# Redesigning an antibody against a Burkholderiaceae carrier domain-containing protein

The antibody covers a patch of helix and loop on this protein, where leucines and valines lie among charged side chains.

Target: MTQHETLHADVAALVESVVLRLVRDDELLLETGLVDSVLAVEIVMGVEMQFGVRIPPTEIAEHLASVDALCAFIAANR

Starting antibody: VH: QVQLVQSGAELKKPGSSVKVSCKASGYDFIEYVMNWVKQAPGQGLEWIGRILPGRGTTHYNQDFKDKATLTVDKSTNTAYMELSSLRSEDTAVYYCARGLPHGLIDWGQGTLVTVSS VL: DIQMTQSPSTLSASVGDRVTITCKASENILIVLSWYQQKPGKAPKLLIYGASTLQTGVPSRFSGSGSGTDFTLTISSLQPDDFATYYCGQNLRKGFTFGQGTKVEVK

Predicted starting complex, target first:
């Protein structure tokens, strides 16, 4: 499994553990309402705990747009 | 209309195992976690664990990790819970319940498992 | 694990009473808190989710409040149909935890 595949699997699992449903990589999380402000806080906290990366509060909407977006942010900032 | 229909009551001897089924309809089975909940006679609710059918991933209550095994059959939209090495304290009604982050929305009717010698 | 403590364990009440049940979480669960009603021989029924949102079909005499660690279920005017056991539950990423239950019984 490549580093990209491992990171992507871990991020998808984190998001699914919060929303408790199957999530596609490109599924829009915030725009569709799947992730509300409460769940967004949970994902942000989970990202910091699991990956050591802090999402600036003003950038949450950008980086939680999808699993793909979140992976890109984590890969660039860890 | 979401429905969760569970298998019938079971009478089991200590040391045996039991597999309880929960057939789902009215929603996309692979998309949502299925939870299992224990209620011993006269007692409260105790969460056993959950499974995400689309991934097969599970999360168990630590107290049940050596007791319960959760599986699914995606072709029949059916979730299963197997209880192993049955003892008298496993006597309970067992529920399946479809969950969202904020709660358990749809419940099966319950399955009574009685363990007696 | 997150523990949920309900209070009181048993409550005797009459039709028309205002009933209040509390639930405390051992750590911050934001508003990820649900309330369930269970009658003997029946599956639990979701009443409230997100601490304060009524599930479809639940009478408006039920309300929920709270955030963080302290939560309250209120029945503004108890009806005969409301004698039951009530459970709070949290379903944050640490797994699901129920309170021990509160039985509301006829005085």
């Amino acid at each position: 499994m490549t580093q990209h595949e491992t990171l992507h699997a871990d991020v998808a699992a984190l998001v699914e553990s919060v929303v408790l449903r199957l999530v596609r990589d490109d599924e829009l999380l915030l725009e569709t309402g799947l992730v509300d402000s409460v769940l967004a806080v949970e994902i942000v906290m989970g990202v910091e705990m699991q990956f050591g990366v802090r999402i600036p509060p003003t950038e949450i909407a950008e980086h939680l747009a999808s699993v793909d977006a979140l992976c890109a942010f984590i890969a660039a900032n860890r | 209309q979401v429905q969760l229909v569970q298998s019938g009551a079971e009478l089991k001897k200590p040391g045996s195992s039991v597999k309880v089924s929960c057939k789902a309809s009215g929603y996309d089975f692979i998309e949502y976690v299925m939870n299992w909940v224990k209620q011993a006679p006269g007692q409260g609710l105790e969460w056993i664990g959950r499974i995400l059918p689309g991934r097969g991933t599970t999360h168990y209550n630590q107290d049940f990790k050596d007791k319960a095994t959760l599986t699914v059959d995606k072709s029949t939209n059916t979730a299963y819970m197997e209880l192993s090495s049955l003892r008298s304290e496993d006597t309970a009604v067992y529920y399946c319940a479809r969950g969202l982050p904020h709660g358990l929305i749809d419940w099966g009717q319950g399955t009574l498992v009685t363990v007696s010698s | 694990d997150i523990q949920m403590t309900q209070s009181p364990s048993t409550l005797s009440a009459s039709v028309g009473d205002r009933v209040t049940i509390t639930c405390k979480a051992s750590e911050n669960i934001l508003i990820v808190l649900s309330w369930y009603q269970q009658k003997p021989g029946k599956a639990p029924k979701l009443l409230i989710y997100g601490a304060s949102t009524l599930q479809t079909g639940v009478p408006s005499r039920f309300s929920g409040s709270g955030s963080g660690t302290d939560f309250t279920l209120t029945i503004s005017s108890l009806q005969p149909d409301d004698f039951a056991t009530y459970y709070c539950g949290q379903n944050l990423r640490k797994g699901f935890t129920f309170g021990q239950g509160t039985k509301v019984e006829v005085k």

All structures and binding outcomes here come from models, and none is measured. Numbering is sequential along each chain. Antibody residues are marked heavy or light; all others are the target's. The starting antibody is the first lead.

## Step 1: heavy isoleucine 30 to threonine, tyrosine 32 to tryptophan, glycine 99 to leucine

Problem. The original residues respectively graze Leu22, rest against Arg21 and graze Leu20. How does this combination fare?

Solution. Predicted affinity is lower. Heavy Trp32 keeps Arg21 and heavy Leu99 meets Leu20, but heavy Pro101 loses Val19, suggesting that added bulk shifts the loop.

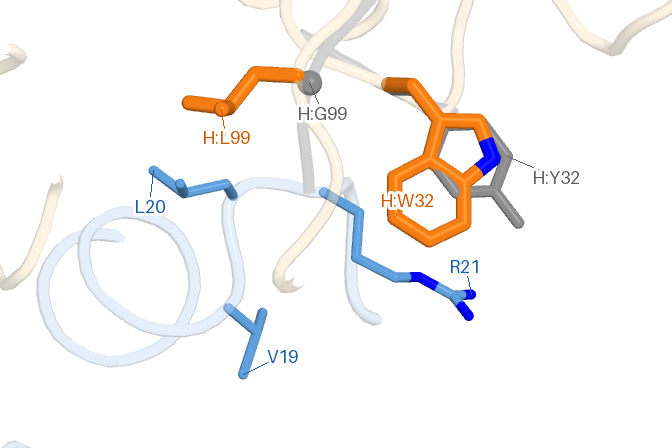
Heavy Trp32 and Leu99 near Val19, Leu20 and Arg21, with old side chains gray, new ones orange and the target blue. Only one of the repeated predictions is pictured each time, with dashes for its possible hydrogen bonds; the description keeps to bonds found in a majority of the models.

## Step 2: heavy glutamate 31 to phenylalanine, glycine 54 to tyrosine, arginine 55 to glutamine

Problem. Heavy Glu31 forms salt bridges with Arg21 and Arg24, heavy Arg55 forms one with Glu16, and heavy Gly54 skims Leu22. What do neutral replacements do?

Solution. Predicted affinity is far lower, with no reliable pose. Lost charge pairing or crowding near Leu22 could be responsible.

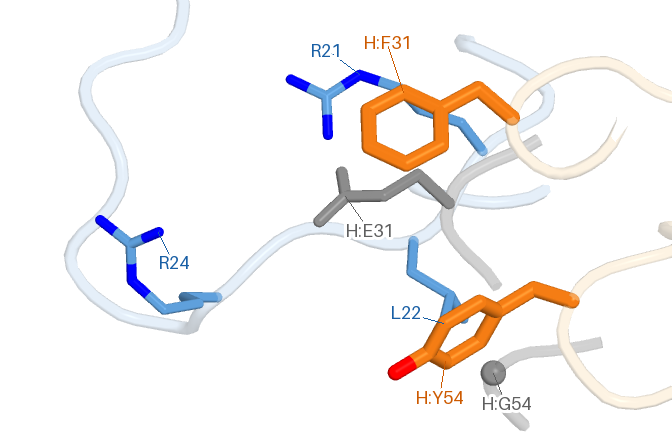
Heavy Phe31 and Tyr54 with Arg21, Leu22 and Arg24.

## Step 3: heavy isoleucine 30 to threonine; light leucine 30 to phenylalanine, asparagine 91 to threonine, phenylalanine 96 to methionine

Problem. Light Leu30 contacts Val38, while the others touch little or nothing. What happens?

Solution. The variant has lower predicted affinity, although light Phe30 reaches Val38, Val41 and Met45. Light Thr91 loses a faint touch on Leu20, which hardly explains the result.

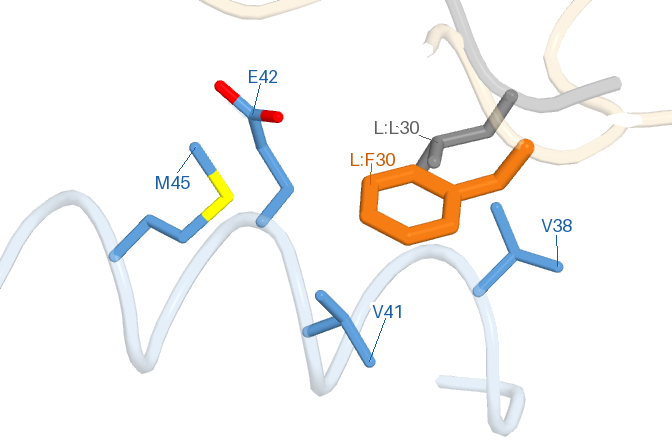
Light Phe30 with Val38, Val41, Glu42 and Met45.

## Step 4: heavy tyrosine 32 to phenylalanine, valine 33 to alanine, arginine 50 to histidine

Problem. Heavy Tyr32 meets Arg21. Heavy Val33 and Arg50 flank Leu20, the valine adding a backbone hydrogen bond. How do smaller residues compare?

Solution. Predicted affinity is much lower, and the pose is uncertain. Shortening both neighbours may leave Leu20 poorly enclosed.

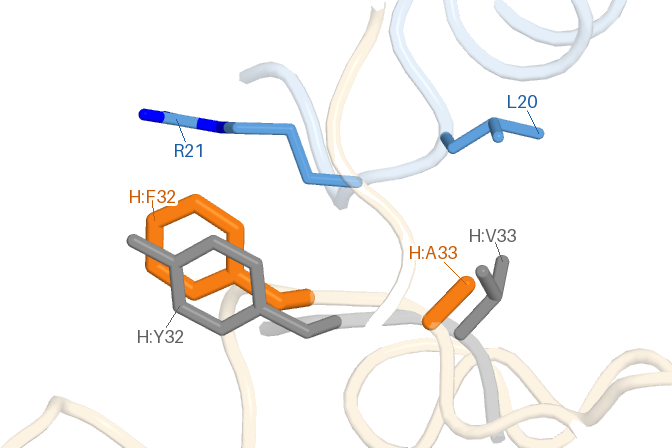
Heavy Ala33 and Phe32 with Leu20 and Arg21.

## Step 5: heavy leucine 52 to methionine; light arginine 93 to alanine, lysine 94 to tyrosine

Problem. Heavy Leu52 lies against Glu16, Arg21 and Leu22. Light Arg93 pairs with Glu42, and light Lys94 has no steady partner. What follows?

Solution. Lower affinity is predicted. Heavy Met52 misses Arg21 and light Ala93 cannot form the salt bridge; either loss could matter.

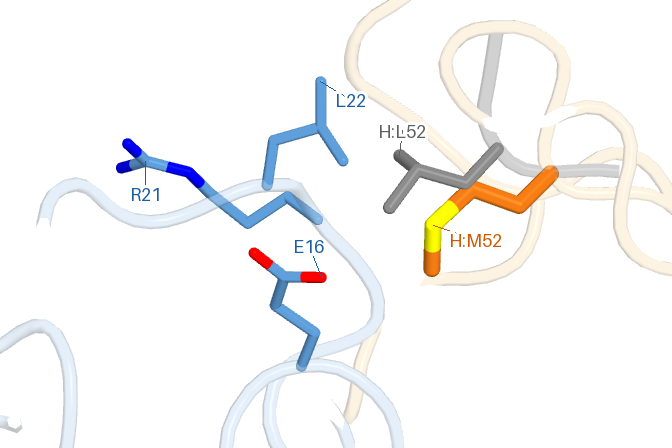
Heavy Met52 with Glu16, Arg21 and Leu22.

## Step 6: heavy tyrosine 32 to phenylalanine, leucine 100 to isoleucine; light leucine 92 to isoleucine

Problem. These residues respectively meet Arg21, brush Leu20 and lean on Glu42. Do close chemical relatives make a difference?

Solution. Predicted affinity is about unchanged, and those contacts persist. The tyrosine's hydroxyl appears dispensable, pointing to the other mutations in step 4.

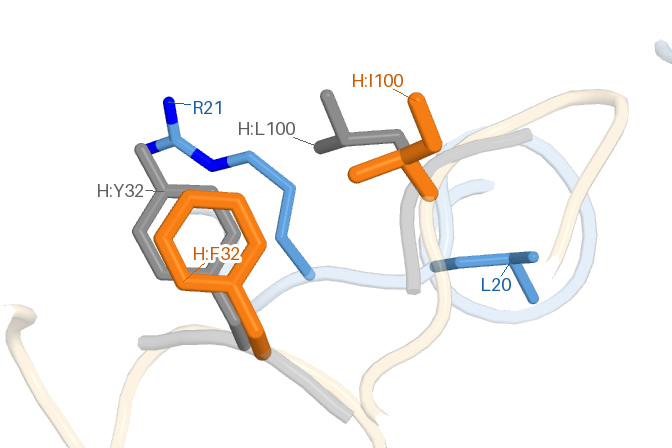
Heavy Phe32 and Ile100 with Leu20 and Arg21.

## Step 7: heavy isoleucine 30 to leucine, tyrosine 32 to aspartate, leucine 52 to isoleucine, glycine 99 to asparagine

Problem. All four line the stretch from Leu20 to Leu22, with heavy Tyr32 against Arg21. How does a more polar set perform?

Solution. Predicted affinity is far lower, and no dependable pose emerges. Aspartate may be a poor substitute for a ring beside Arg21, though any of the four could contribute.

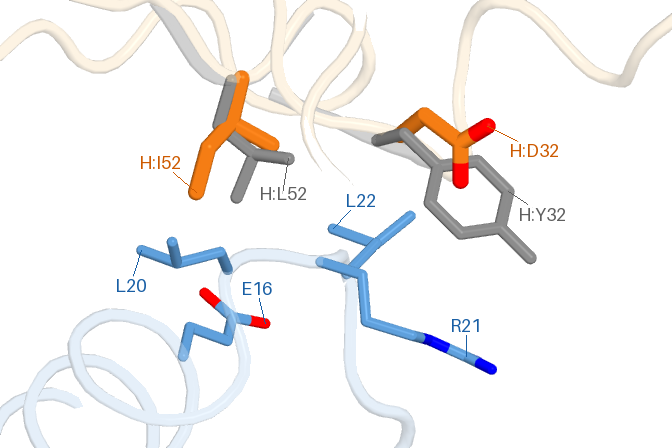
Heavy Ile52 and Asp32 overlaid on the lead's pose, with Glu16, Leu20, Arg21 and Leu22.

## Step 8: heavy glutamate 31 to glutamine, arginine 55 to glycine; light leucine 92 to tyrosine, arginine 93 to tryptophan

Problem. The charged residues pair with Arg21, Arg24, Glu16 and Glu42, and light Leu92 also touches Glu42. What is the effect?

Solution. With predicted affinity much lower, the model cannot place the antibody confidently. Removing all these salt bridges together is a plausible cause.

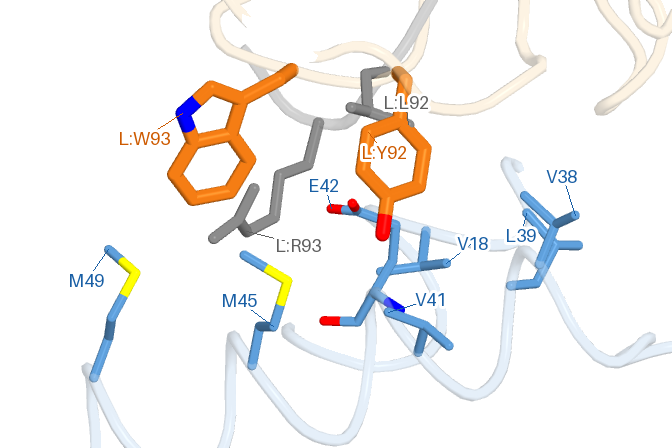
Light Trp93 and Tyr92 overlaid on the lead's pose, near Val38, Glu42 and Met45.

## Step 9: heavy glutamate 31 to valine, leucine 100 to glutamate; light leucine 30 to phenylalanine, valine 32 to threonine

Problem. Heavy Glu31 bridges Arg21 and Arg24, heavy Leu100 grazes Leu20, and both light residues sit by Val38. Which way does this go?

Solution. Predicted affinity is higher, and all four mutations enter the current lead. Heavy Val31 rests on Arg21 and keeps the backbone hydrogen bond to Leu22, while the other contacts barely change. The glutamate's salt bridges seem expendable, perhaps because exposed charges are already well solvated.

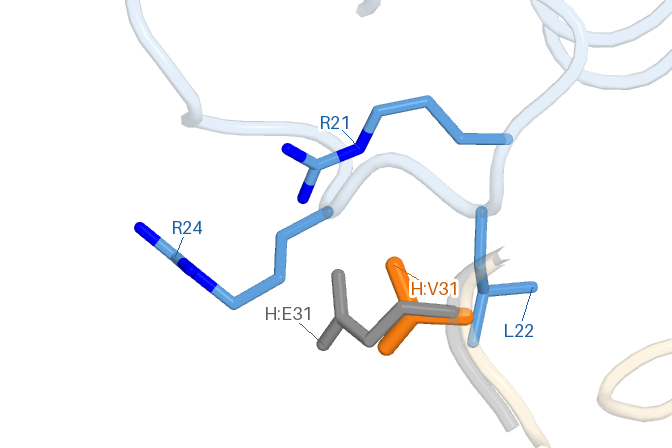
Heavy Val31 with Arg21, Leu22 and Arg24.

## Step 10: heavy isoleucine 30 to threonine, glycine 99 to leucine; light asparagine 91 to threonine

Problem. The first skims Leu22 and the others skim Leu20. How does the current lead respond?

Solution. Its predicted affinity is lower with these mutations. Heavy Leu99 and light Thr91 press on Leu20, but heavy Tyr32 loses Arg21, heavy Val33 its hydrogen bond, and heavy Pro101 Val19. Leu20 may be overcrowded.

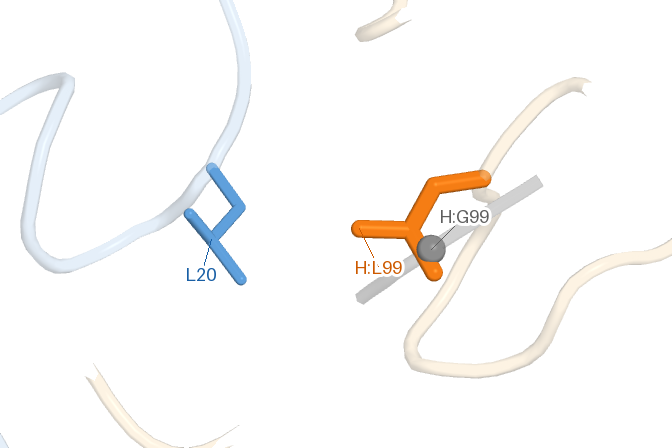
Heavy Leu99 with Leu20.

## Step 11: heavy leucine 52 to isoleucine; light asparagine 91 to threonine, arginine 93 to proline

Problem. Heavy Leu52 spans Glu16, Arg21 and Leu22; light Asn91 brushes Leu20; light Arg93 engages Glu42 and Met45. What results?

Solution. Far lower affinity is predicted. Heavy Ile52 retains only Glu16, the Glu42 salt bridge disappears, and light Phe30 and Leu92 lose their contacts. Proline may distort the light loop.

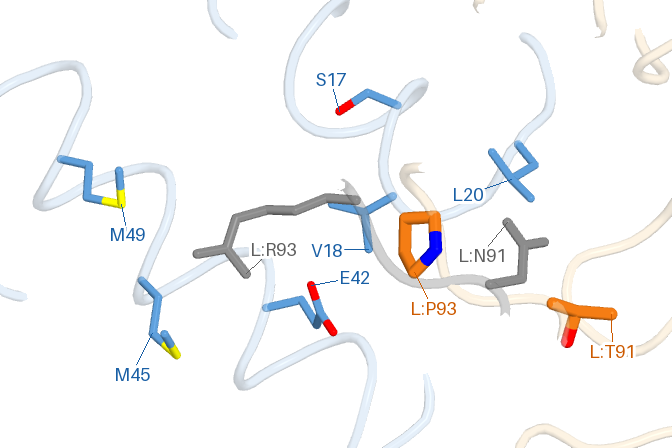
Light Pro93 and Thr91 near Ser17, Val18, Leu20 and Glu42.

## Step 12: heavy valine 31 to tyrosine; light threonine 32 to valine, asparagine 91 to serine

Problem. These residues respectively contact Arg21, graze Val38 and graze Leu20. How does the variant compare?

Solution. Predicted affinity comes out lower. Heavy Tyr31 adds packing on Leu22, light Val32 settles against Val38, and light Ser91 leaves Leu20. The contacts offer no clear explanation.

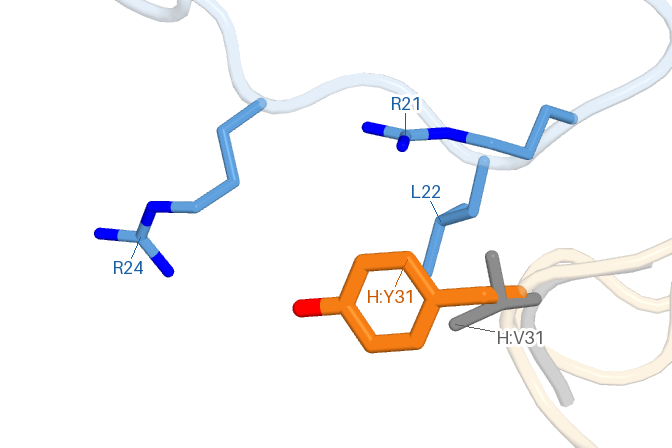
Heavy Tyr31 with Arg21, Leu22 and Arg24.

## Step 13: heavy tyrosine 32 to tryptophan, glycine 99 to leucine, leucine 104 to lysine

Problem. Heavy Tyr32 meets Arg21, heavy Gly99 skims Leu20, and heavy Leu104 has no steady target contact. What do you expect?

Solution. Predicted affinity is higher, making this the current lead. Heavy Trp32 covers Arg21, heavy Leu99 meets Leu20, and heavy His102 gains a hydrogen bond to Asp36 and contact with Val38. Step 1 shared two of these mutations, so their surroundings appear to matter; heavy Lys104 might help position the loop.

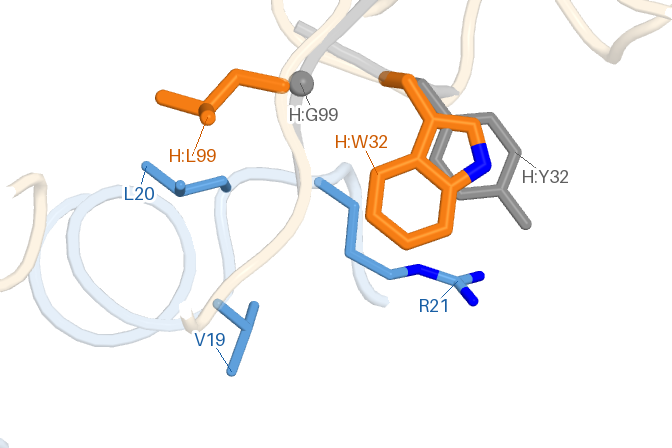
Heavy Trp32 and Leu99 with Val19, Leu20 and Arg21.

## Step 14: heavy isoleucine 30 to threonine; light asparagine 91 to threonine, phenylalanine 96 to methionine

Problem. The first two faintly touch Leu22 and Leu20, and the third has no steady partner. Do such peripheral mutations count?

Solution. Higher predicted affinity carries all three into the current lead, unlike in step 3. Their contacts stay the same, while heavy Pro101 loses packing on Leu20 and light Arg93 on Glu42, so the gain is unexplained.

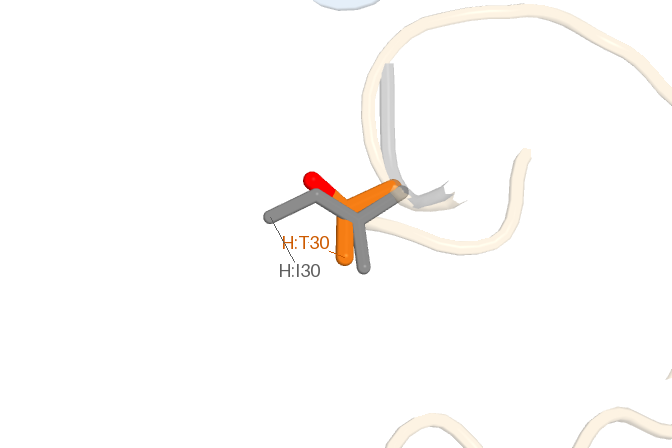
Heavy Thr30, with no target residue close enough to draw.

## Step 15: heavy leucine 99 to tryptophan, histidine 102 to phenylalanine; light phenylalanine 30 to leucine

Problem. Heavy Leu99 contacts Leu20, heavy His102 bonds to Asp36, and light Phe30 rests on Val38. What does this exchange do?

Solution. It leaves predicted affinity much lower. Heavy Trp99 still meets Leu20, and heavy Phe102 touches Val38 and Leu39 but cannot hydrogen-bond to Asp36. Light Leu30 loses Val38. Both losses probably contribute.

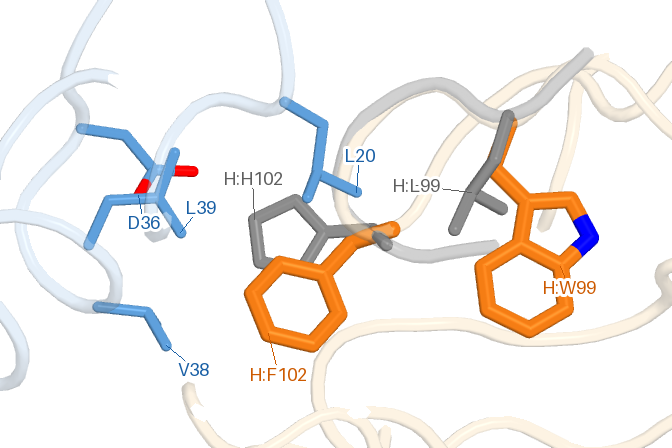
Heavy Phe102 and Trp99 with Leu20, Asp36, Val38 and Leu39.

## Step 16: heavy valine 31 to tyrosine, leucine 52 to phenylalanine; light arginine 93 to proline

Problem. Both heavy residues contact Arg21 and Leu22, and light Arg93 pairs with Glu42. How do three rings fare?

Solution. Predicted affinity is far lower. Heavy Phe52 trades Arg21 and Leu22 for Leu20, and light Pro93 meets Ser17 and Val18. The new packing apparently cannot replace the old fit and salt bridge.

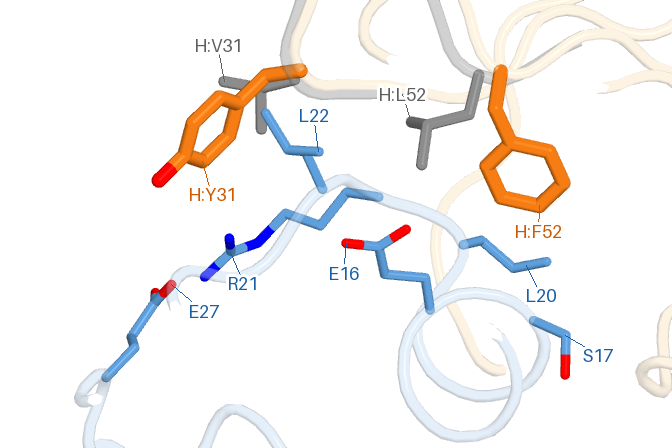
Heavy Phe52 and Tyr31 near Glu16, Leu20, Arg21 and Leu22.

## Step 17: heavy leucine 52 to methionine, glycine 54 to serine; light leucine 92 to isoleucine

Problem. Heavy Leu52 spans Glu16, Arg21 and Leu22, heavy Gly54 skims Leu22, and light Leu92 touches Glu42. What comes of these modest substitutions?

Solution. Much lower affinity is predicted, although those contacts survive and heavy Ser54 packs against Leu22. The contacts do not explain it; the loop may need glycine's backbone freedom.

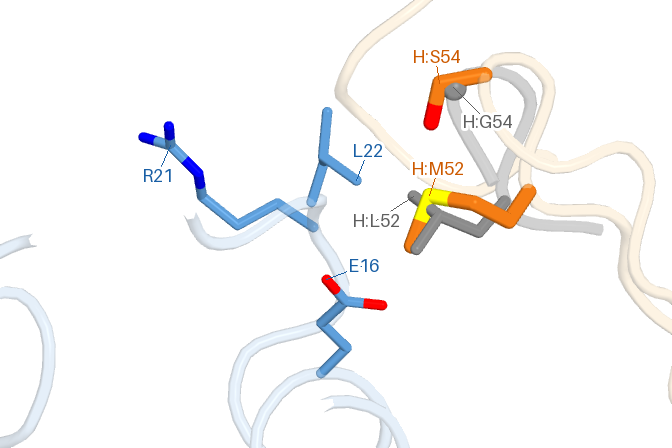
Heavy Met52 and Ser54 with Glu16, Arg21 and Leu22.

## Step 18: heavy leucine 52 to glutamine, glycine 54 to alanine; light phenylalanine 30 to arginine, leucine 92 to phenylalanine

Problem. The heavy pair adjoins Leu22, while the light residues touch Val38 and Glu42 respectively. What is the outcome?

Solution. Predicted affinity is again far lower. Light Arg30 trades Val38 for Met45 and a salt bridge to Glu42, but heavy Gln52 only grazes Arg21 and Leu22. Lost hydrophobic packing and the replaced glycine are plausible causes.

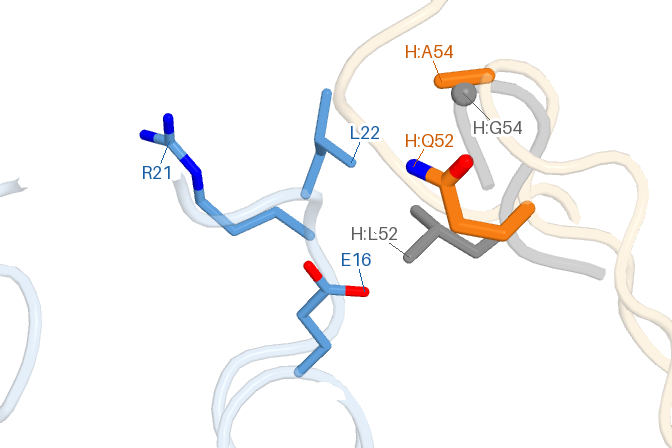
Heavy Gln52 and Ala54 with Glu16, Arg21 and Leu22.

## The final design

The best design combines steps 9, 13 and 14. Its predicted affinity is far higher than the starting antibody's, and its interface is modelled with confidence.

Final antibody: VH: QVQLVQSGAELKKPGSSVKVSCKASGYDFTVWVMNWVKQAPGQGLEWIGRILPGRGTTHYNQDFKDKATLTVDKSTNTAYMELSSLRSEDTAVYYCARLEPHGKIDWGQGTLVTVSS VL: DIQMTQSPSTLSASVGDRVTITCKASENIFITLSWYQQKPGKAPKLLIYGASTLQTGVPSRFSGSGSGTDFTLTISSLQPDDFATYYCGQTLRKGMTFGQGTKVEVK

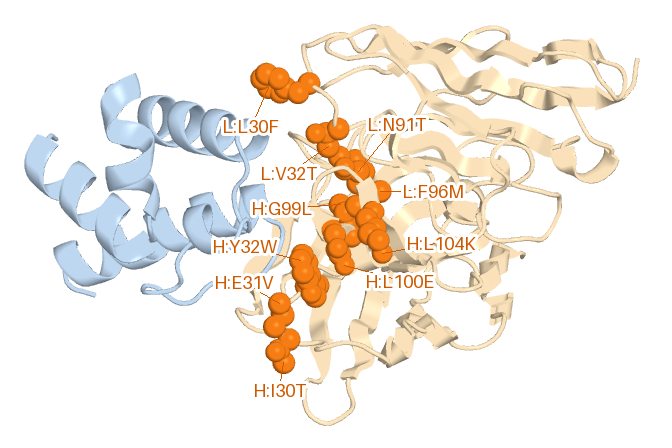
The final complex, target pale blue and antibody pale orange, with changed side chains as orange spheres.

## What the target wants

Mutations came in groups, so individual preferences are inferences. The predictions favor hydrophobic packing along the target's Leu20 to Leu22 loop: valines at heavy 31 and 33, which also make backbone hydrogen bonds, an aromatic ring at heavy 32, and leucine at heavy 52. Heavy Leu99 suits Leu20 in the final context. Heavy Pro101 covers Val19 and Leu39, light Phe30 covers Val38, and light Leu92 leans on Glu42.

The acidic residues favor polar partners: heavy Arg55 for Glu16, light Arg93 for Glu42, and heavy His102 for Asp36. Arg21 does not appear to need an opposite charge.

Avoid replacing those polar partners, heavy Leu52 or heavy Gly54, and avoid shrinking heavy Val33 and Arg50 together. Every variant that does so has lower predicted affinity, even when it adds contacts.